# Shaping a minibinder against enolase-phosphatase E1

A phenylalanine on a target helix, met by several binder side chains, is the landmark of this site on enolase-phosphatase E1 from Lachancea thermotolerans. All structures and outcomes here are computed predictions, with no experiment behind them.

Target sequence: MAYAAVLLDIEGTVCPISFVKESLFPFFLKQVDTLCSSQDLQVQRLLTQFQVDDVAGHIRSLVARDVKDPILKQLQGLVWENGYKDGQIKAPVYDDAIKFIKNSDVPVYIYSSGSVKAQKLLFQYVESRSNTLDLRPFIKGYFDINTSGVKTQSESYARIANNVGIKPNGVLFISDNPFELDAAKITGMQTMLAVRPGNSEVRDALKYNPVTNFDDL

Starting 92-residue minibinder: ELEAEQELFRELLEEELEENADDPEFQEFMRNLLETLDGNGDALWEYLFSPDPDLDETFDQLARSFGYDYGEVVEGMRREFEELFERVRERQ

Predicted starting complex, target first:
């Protein structure tokens, strides 16, 4: 079936599922002491909002517990942005996904539980050989929980289809998560299951139209 | 049968939400869970109440979709998730 747009998940689909846990969070934790000693006014304003005596300890506790703290998220965004800009972090987007995104004849959109800002940073600093590649010119739009809702709710996908102006059956959604694929399919979207190194096994994966790369899309 | 399991699950979840009223992460997670279970017809409900569901893997996939990666908060939610389904099964 032909499609008029592609909607892509990030983790486990275009990028190793391990990137956040094994690269982004360890990098942030290495920067906590530097962050807390920063004279940058924006950083200091955020740090004082915690209203605690041991800010570094508090930040480390929030990260270790995976607490979705708005102040922590803003600090992580600043640290990751600098890490990307300095070349210390490069997004490990799979080569076949890079090729697909750059050469797609239809609009490519992103839908992730990570914020739109984090998604844009990731696609701005994609690892390509020894350098970085900016994929943002090839991506038409970005969606997150705030723009569209939780990824396991069919209403989220209906909102996305409406926002992009394409009937659901003209959108191909690719994800490593069967519950997200189920939700998208309820709206009539076409779906494919991404099978990448490190992804969890999916029961009855064959019914989800599995792909291991994007070469034949 | 499935309707009875769904209703008991909702009753038990409501009790847990009241007992954890001071825990906004728990409130958000469990609200997202119920919306997911109700928003996709009966298929997810049927799977989770089937004879041998993989609750750990289901939880992992749901938690990632809700924006959680790992940590003590996530593990506490995993325990509550699994206990709710086990409590419904025990009362059947």

Mutations are always in the binder. Each mutant is compared with the parent sequence, the best design up to that point.

## Q61Y and Y70E

Problem: What do Q61Y in helix 4 and Y70E in the following loop do?

Solution: The modelled interface improves, and both mutations are kept. Tyr61 preserves glutamine's contacts with target Asn177, Pro178 and Phe179. Glu70 gives up target Phe25 and Asp66 but forms a salt bridge with Lys21. Either the broader ring or the charge pair could be responsible.

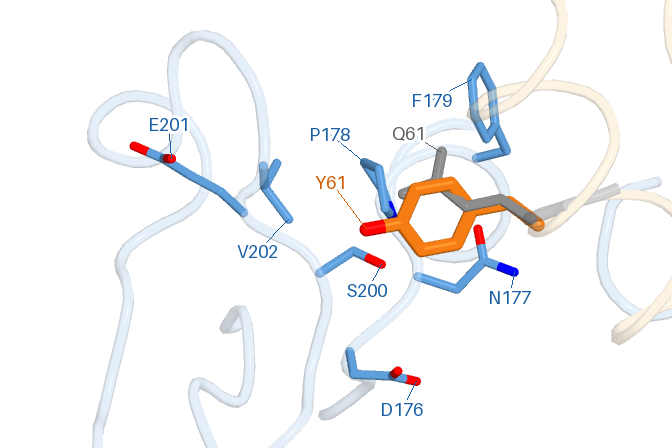
Q61Y beside target Asn177, Pro178 and Phe179, with the old side chain gray, the new orange and the target blue. These views use one predicted model apiece and draw its polar contacts as dashes; the description keeps to bonds found in a majority of the models.

## N32D, L44V and E70L

Problem: How does a mutant with N32D in helix 2, L44V in helix 3 and E70L fare?

Solution: The predicted effect is strongly negative, so the parent stays. The binder cannot be placed reliably. Leucine cannot form the salt bridge to target Lys21, and valine may fall short of Phe179, but neither cause is isolated.

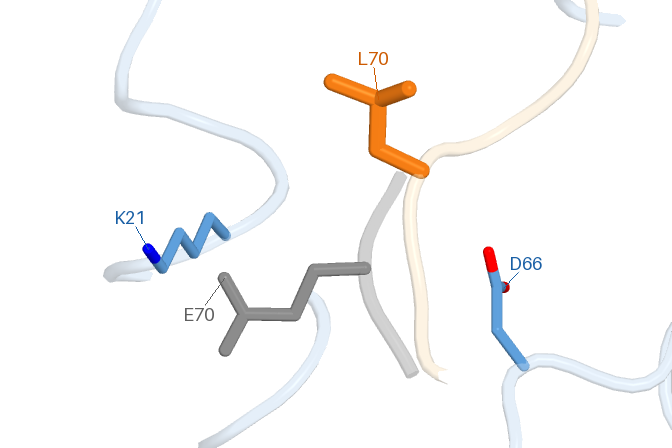
E70L, superimposed on the parent's pose, near target Lys21 and Asp66.

## E1Q, N32S and Y61Q

Problem: What if the reversal Y61Q accompanies N32S and the N-terminal E1Q?

Solution: This mutant is predicted to bind much more weakly and is dropped. Binder positions 1 and 32 have little or no target contact. Gln61 loses packing against target Asn177, and binder Asp69 approaches the similarly charged target Glu11. Losing the ring is the likeliest cause.

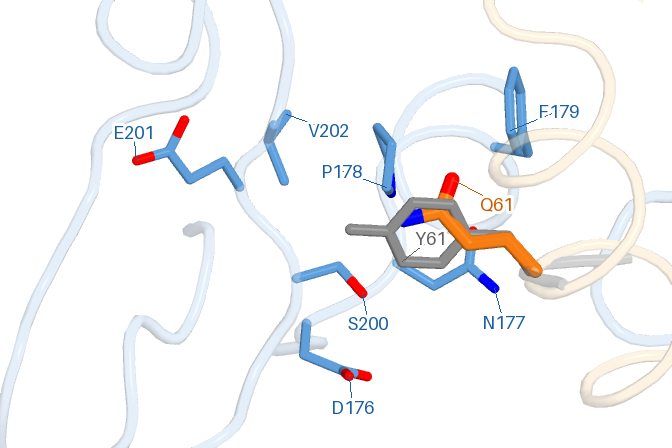
Y61Q beside target Asn177, Pro178 and Phe179.

## N40R and Y68D

Problem: What follows from N40R in helix 2 with Y68D in the loop?

Solution: The modelled interface deteriorates sharply, and neither mutation is kept. In the parent, Asn40 hydrogen-bonds to the backbone of target Thr152, and Tyr68 rests against target Lys68. The mutant has no dependable pose, so crowding by arginine and lost ring packing remain guesses.

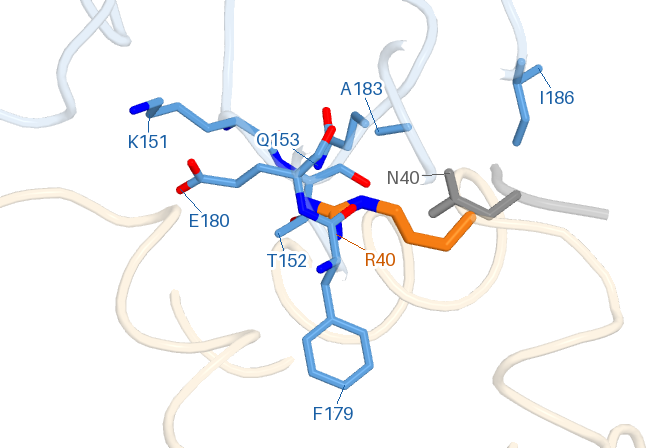
N40R, overlaid on the parent's pose, near target Thr152, Ala183 and Ile186.

## T58V, R64D and G67F

Problem: How do T58V and R64D in helix 4 combine with the loop mutation G67F?

Solution: Predicted binding is far weaker, with no trustworthy placement, and the parent stands. Arg64 had packed against target Ile17 and paired with Asp176, which an aspartate might repel. Replacing glycine could also strain the loop.

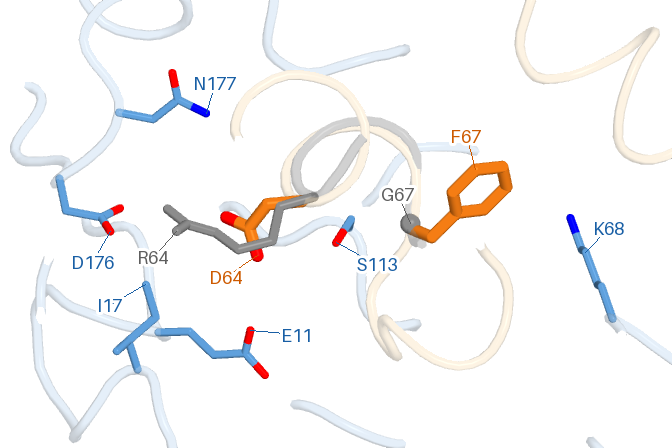
R64D and G67F with target Ile17, Lys68 and Asp176.

## T36I, E70H and E72Y

Problem: What happens with T36I in helix 2, E70H in the loop and E72Y in helix 5?

Solution: A large negative effect is predicted, and the mutant is discarded. Ile36 still touches target Thr152 but lacks the hydroxyl to hydrogen-bond with it. His70 trades the salt bridge to target Lys21 for packing against Phe25, while Tyr72 lets go of target Arg65. These polar losses may add up.

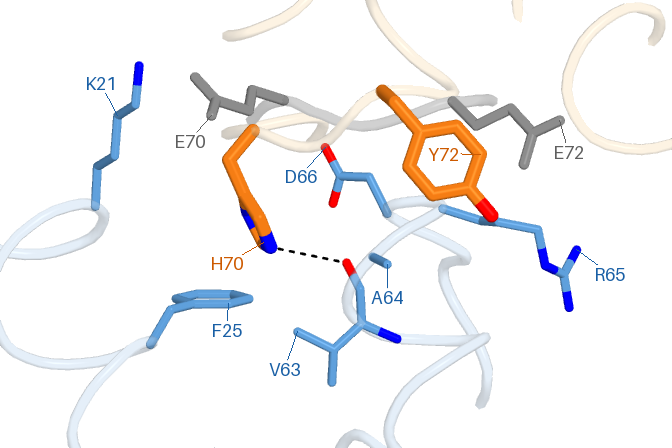
E70H and E72Y near target Lys21, Phe25 and Arg65.

## D69Y

Problem: What does the loop mutation D69Y do alone?

Solution: The mutant is predicted to bind more tightly and becomes the parent sequence. Like aspartate, Tyr69 touches target Phe25 and bonds through its backbone to Asp66. It also packs against target Val20 and Glu11, hydrogen-bonding to the latter. A neutral ring tipped with a hydroxyl seems suited to this partly greasy, partly acidic patch.

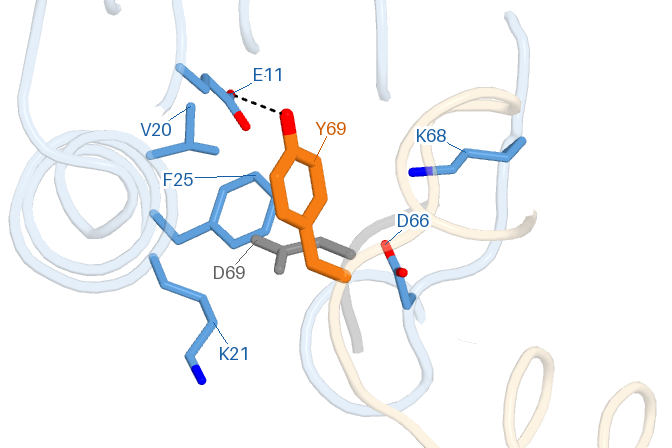
D69Y among target Glu11, Val20 and Phe25.

## E70D

Problem: Does shortening a loop side chain with E70D matter?

Solution: The modelled interface holds about level, and Glu70 stays. Asp70 retains the salt bridge to target Lys21 and adds a backbone hydrogen bond to Asp66, suggesting that either acid can serve.

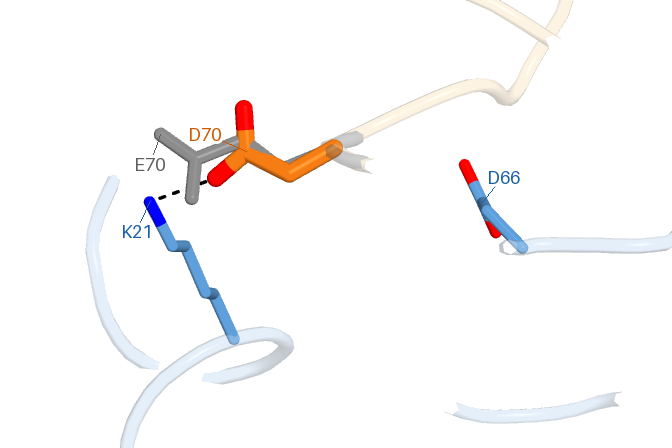
E70D beside target Lys21 and Asp66.

## E25M, E35R and E57Q

Problem: What comes of E25M and E35R in helix 2 plus E57Q in helix 4?

Solution: The predicted effect is roughly neutral, so the parent is retained. Met25 keeps its packing but loses a hydrogen bond to the backbone of target Lys68. Arg35 settles against target Gln153. Gln57 exchanges a salt bridge with target Arg203 for a hydrogen bond to the Glu201 backbone. Gains and losses may cancel.

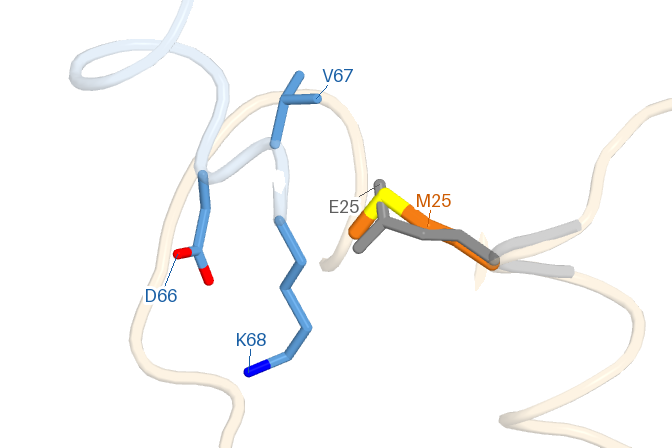
E25M beside target Val67 and Lys68.

## S65N

Problem: How does the design respond to S65N in helix 4?

Solution: The modelled interface deteriorates greatly, so serine remains. Ser65 hydrogen-bonds to target Asn177 and Glu180, whereas Asn65 holds only Glu180. Binder Asn40, Glu57 and Tyr61 also lose polar contacts, suggesting that the larger side chain shifts the binder.

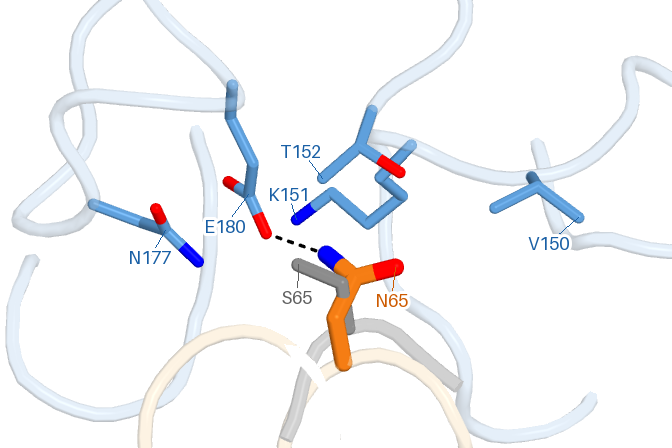
S65N near target Asn177 and Glu180.

## G39S, N40L and E57Y

Problem: What results when G39S and N40L in helix 2 join E57Y?

Solution: The predicted effect is positive, and all three enter the parent sequence. Ser39 hydrogen-bonds to target Ser154, including its backbone. Leu40 gives up asparagine's hydrogen bonds and lies against target Phe179, Asp182 and Ala183. Tyr57 replaces the salt bridge to target Arg203 with packing and a bond to its backbone, and also touches Phe179. Fuller burial of that phenylalanine may explain the gain, though no single mutation can be credited.

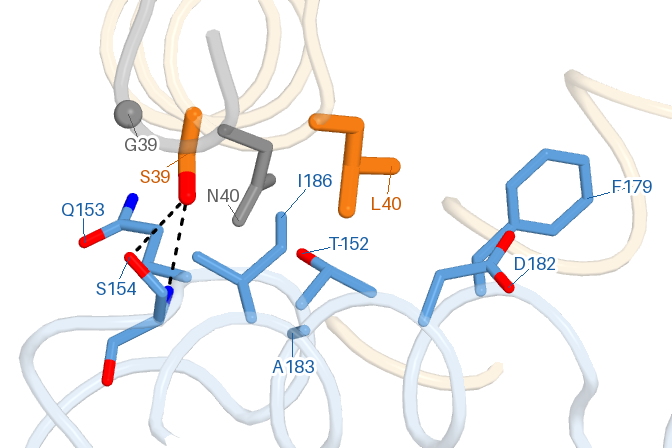
N40L and G39S near target Ser154, Phe179 and Ala183.

## Y61R

Problem: What does Y61R, a charge in place of a ring, do in helix 4?

Solution: The mutant is predicted to bind more weakly, and Tyr61 stays. Arg61 gains a salt bridge with target Asp176 but loses Pro178 and the hydrogen bonds tyrosine now makes to the Ser200 and Glu201 backbone. Binder Leu40 also slips off target Phe179. The new charge pair apparently cannot compensate.

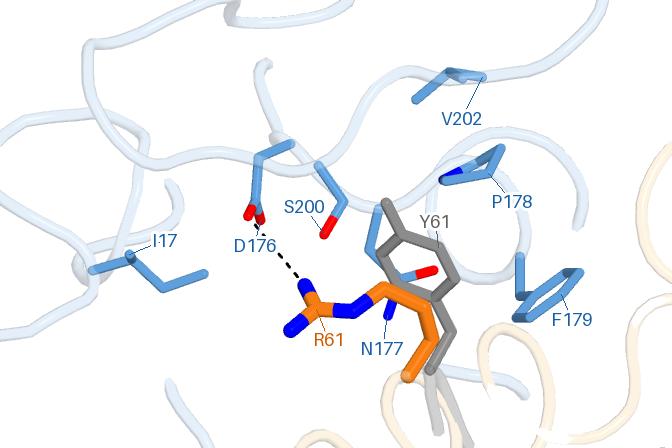
Y61R beside target Asp176, Pro178 and Phe179.

## S65Y and Y68A

Problem: How does the pair S65Y and Y68A fare?

Solution: Predicted binding weakens greatly, and neither mutation is carried forward. No reliable pose emerges. Tyr65 may be too bulky beside target Glu180, while Ala68 lacks the ring that lay against target Lys68.

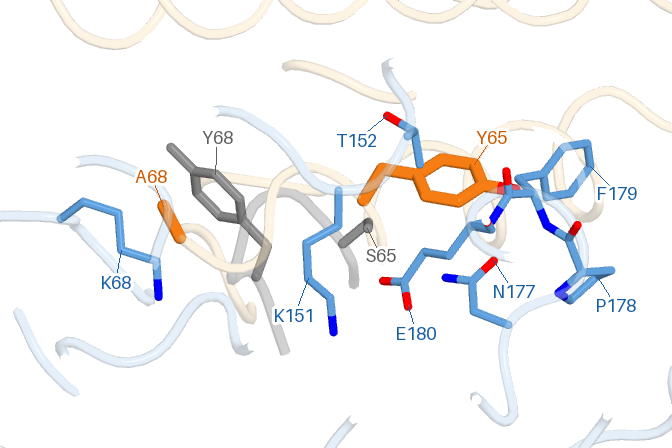
S65Y and Y68A, placed on the parent's pose, near target Lys68 and Glu180.

## L44E, Y57H and T58V

Problem: What is the effect of L44E in helix 3 with Y57H and T58V in helix 4?

Solution: The modelled interface deteriorates severely, leaving the parent in place. Glu44 loses leucine's contact with target Phe179 and sits near Asp182, probably a repulsive pairing. His57 leaves target Phe179 and Arg203, merely grazing Ser200 and Glu201. Val58 still meets target Phe179, making it the least obvious culprit.

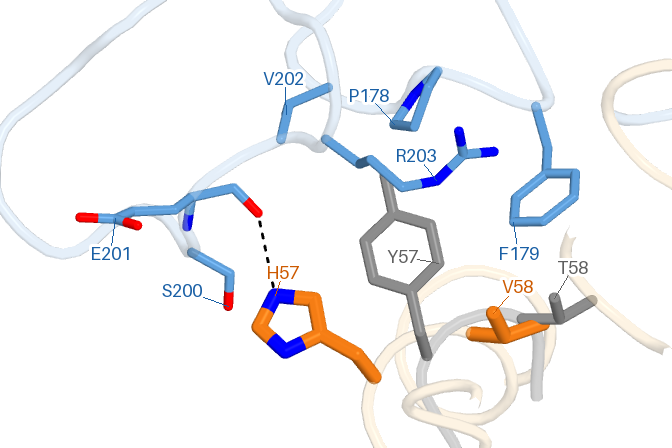
Y57H and T58V near target Phe179, Glu201 and Arg203.

## S65H

Problem: What does S65H do in helix 4?

Solution: Its predicted effect is strongly negative, and it is not adopted. His65 keeps the hydrogen bond to target Glu180 and adds contacts with Val150, Lys151 and Thr152. The contacts alone do not explain the decline, but limited room would fit the asparagine, tyrosine and histidine results alike.

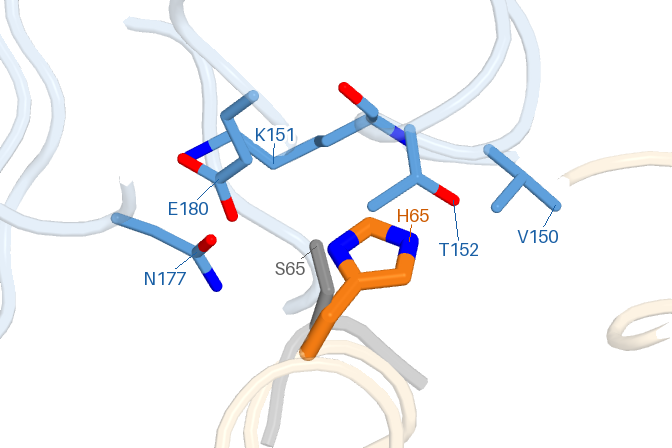
S65H among target Val150, Lys151, Thr152 and Glu180.

## The resulting design

The best design carries G39S, N40L, E57Y, Q61Y, D69Y and Y70E. Its interface is modelled with confidence, and it is predicted to bind much more tightly than the starting design.

Final sequence: ELEAEQELFRELLEEELEENADDPEFQEFMRNLLETLDSLGDALWEYLFSPDPDLDYTFDYLARSFGYYEGEVVEGMRREFEELFERVRERQ

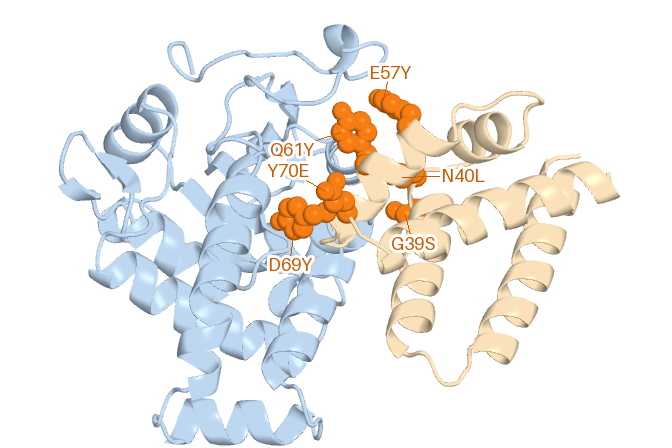
The final complex, with the target pale blue, the binder pale orange and the changed side chains as orange spheres.

## What this target wants

The predictions favor uncharged packing around target Phe179, supplied by binder Leu40, Leu44, Tyr57, Thr58, Tyr61 and Leu62. They also favor Tyr69 against target Glu11, Val20 and Phe25, and the small Ser65 beside target Glu180. Single mutations give the firmest support to Tyr61, Ser65 and Tyr69.

Around these, the favored design pairs an acid at binder position 70 with target Lys21 and binder Arg64 with target Asp176. Binder Thr36 and Ser39 hydrogen-bond to target Thr152 and Ser154.

The predictions argue against enlarging binder Ser65 or removing the Tyr61 ring. More tentatively, because those mutations come in groups, they disfavor acids at binder positions 44 and 64, arginine at 40 and the loss of Tyr68.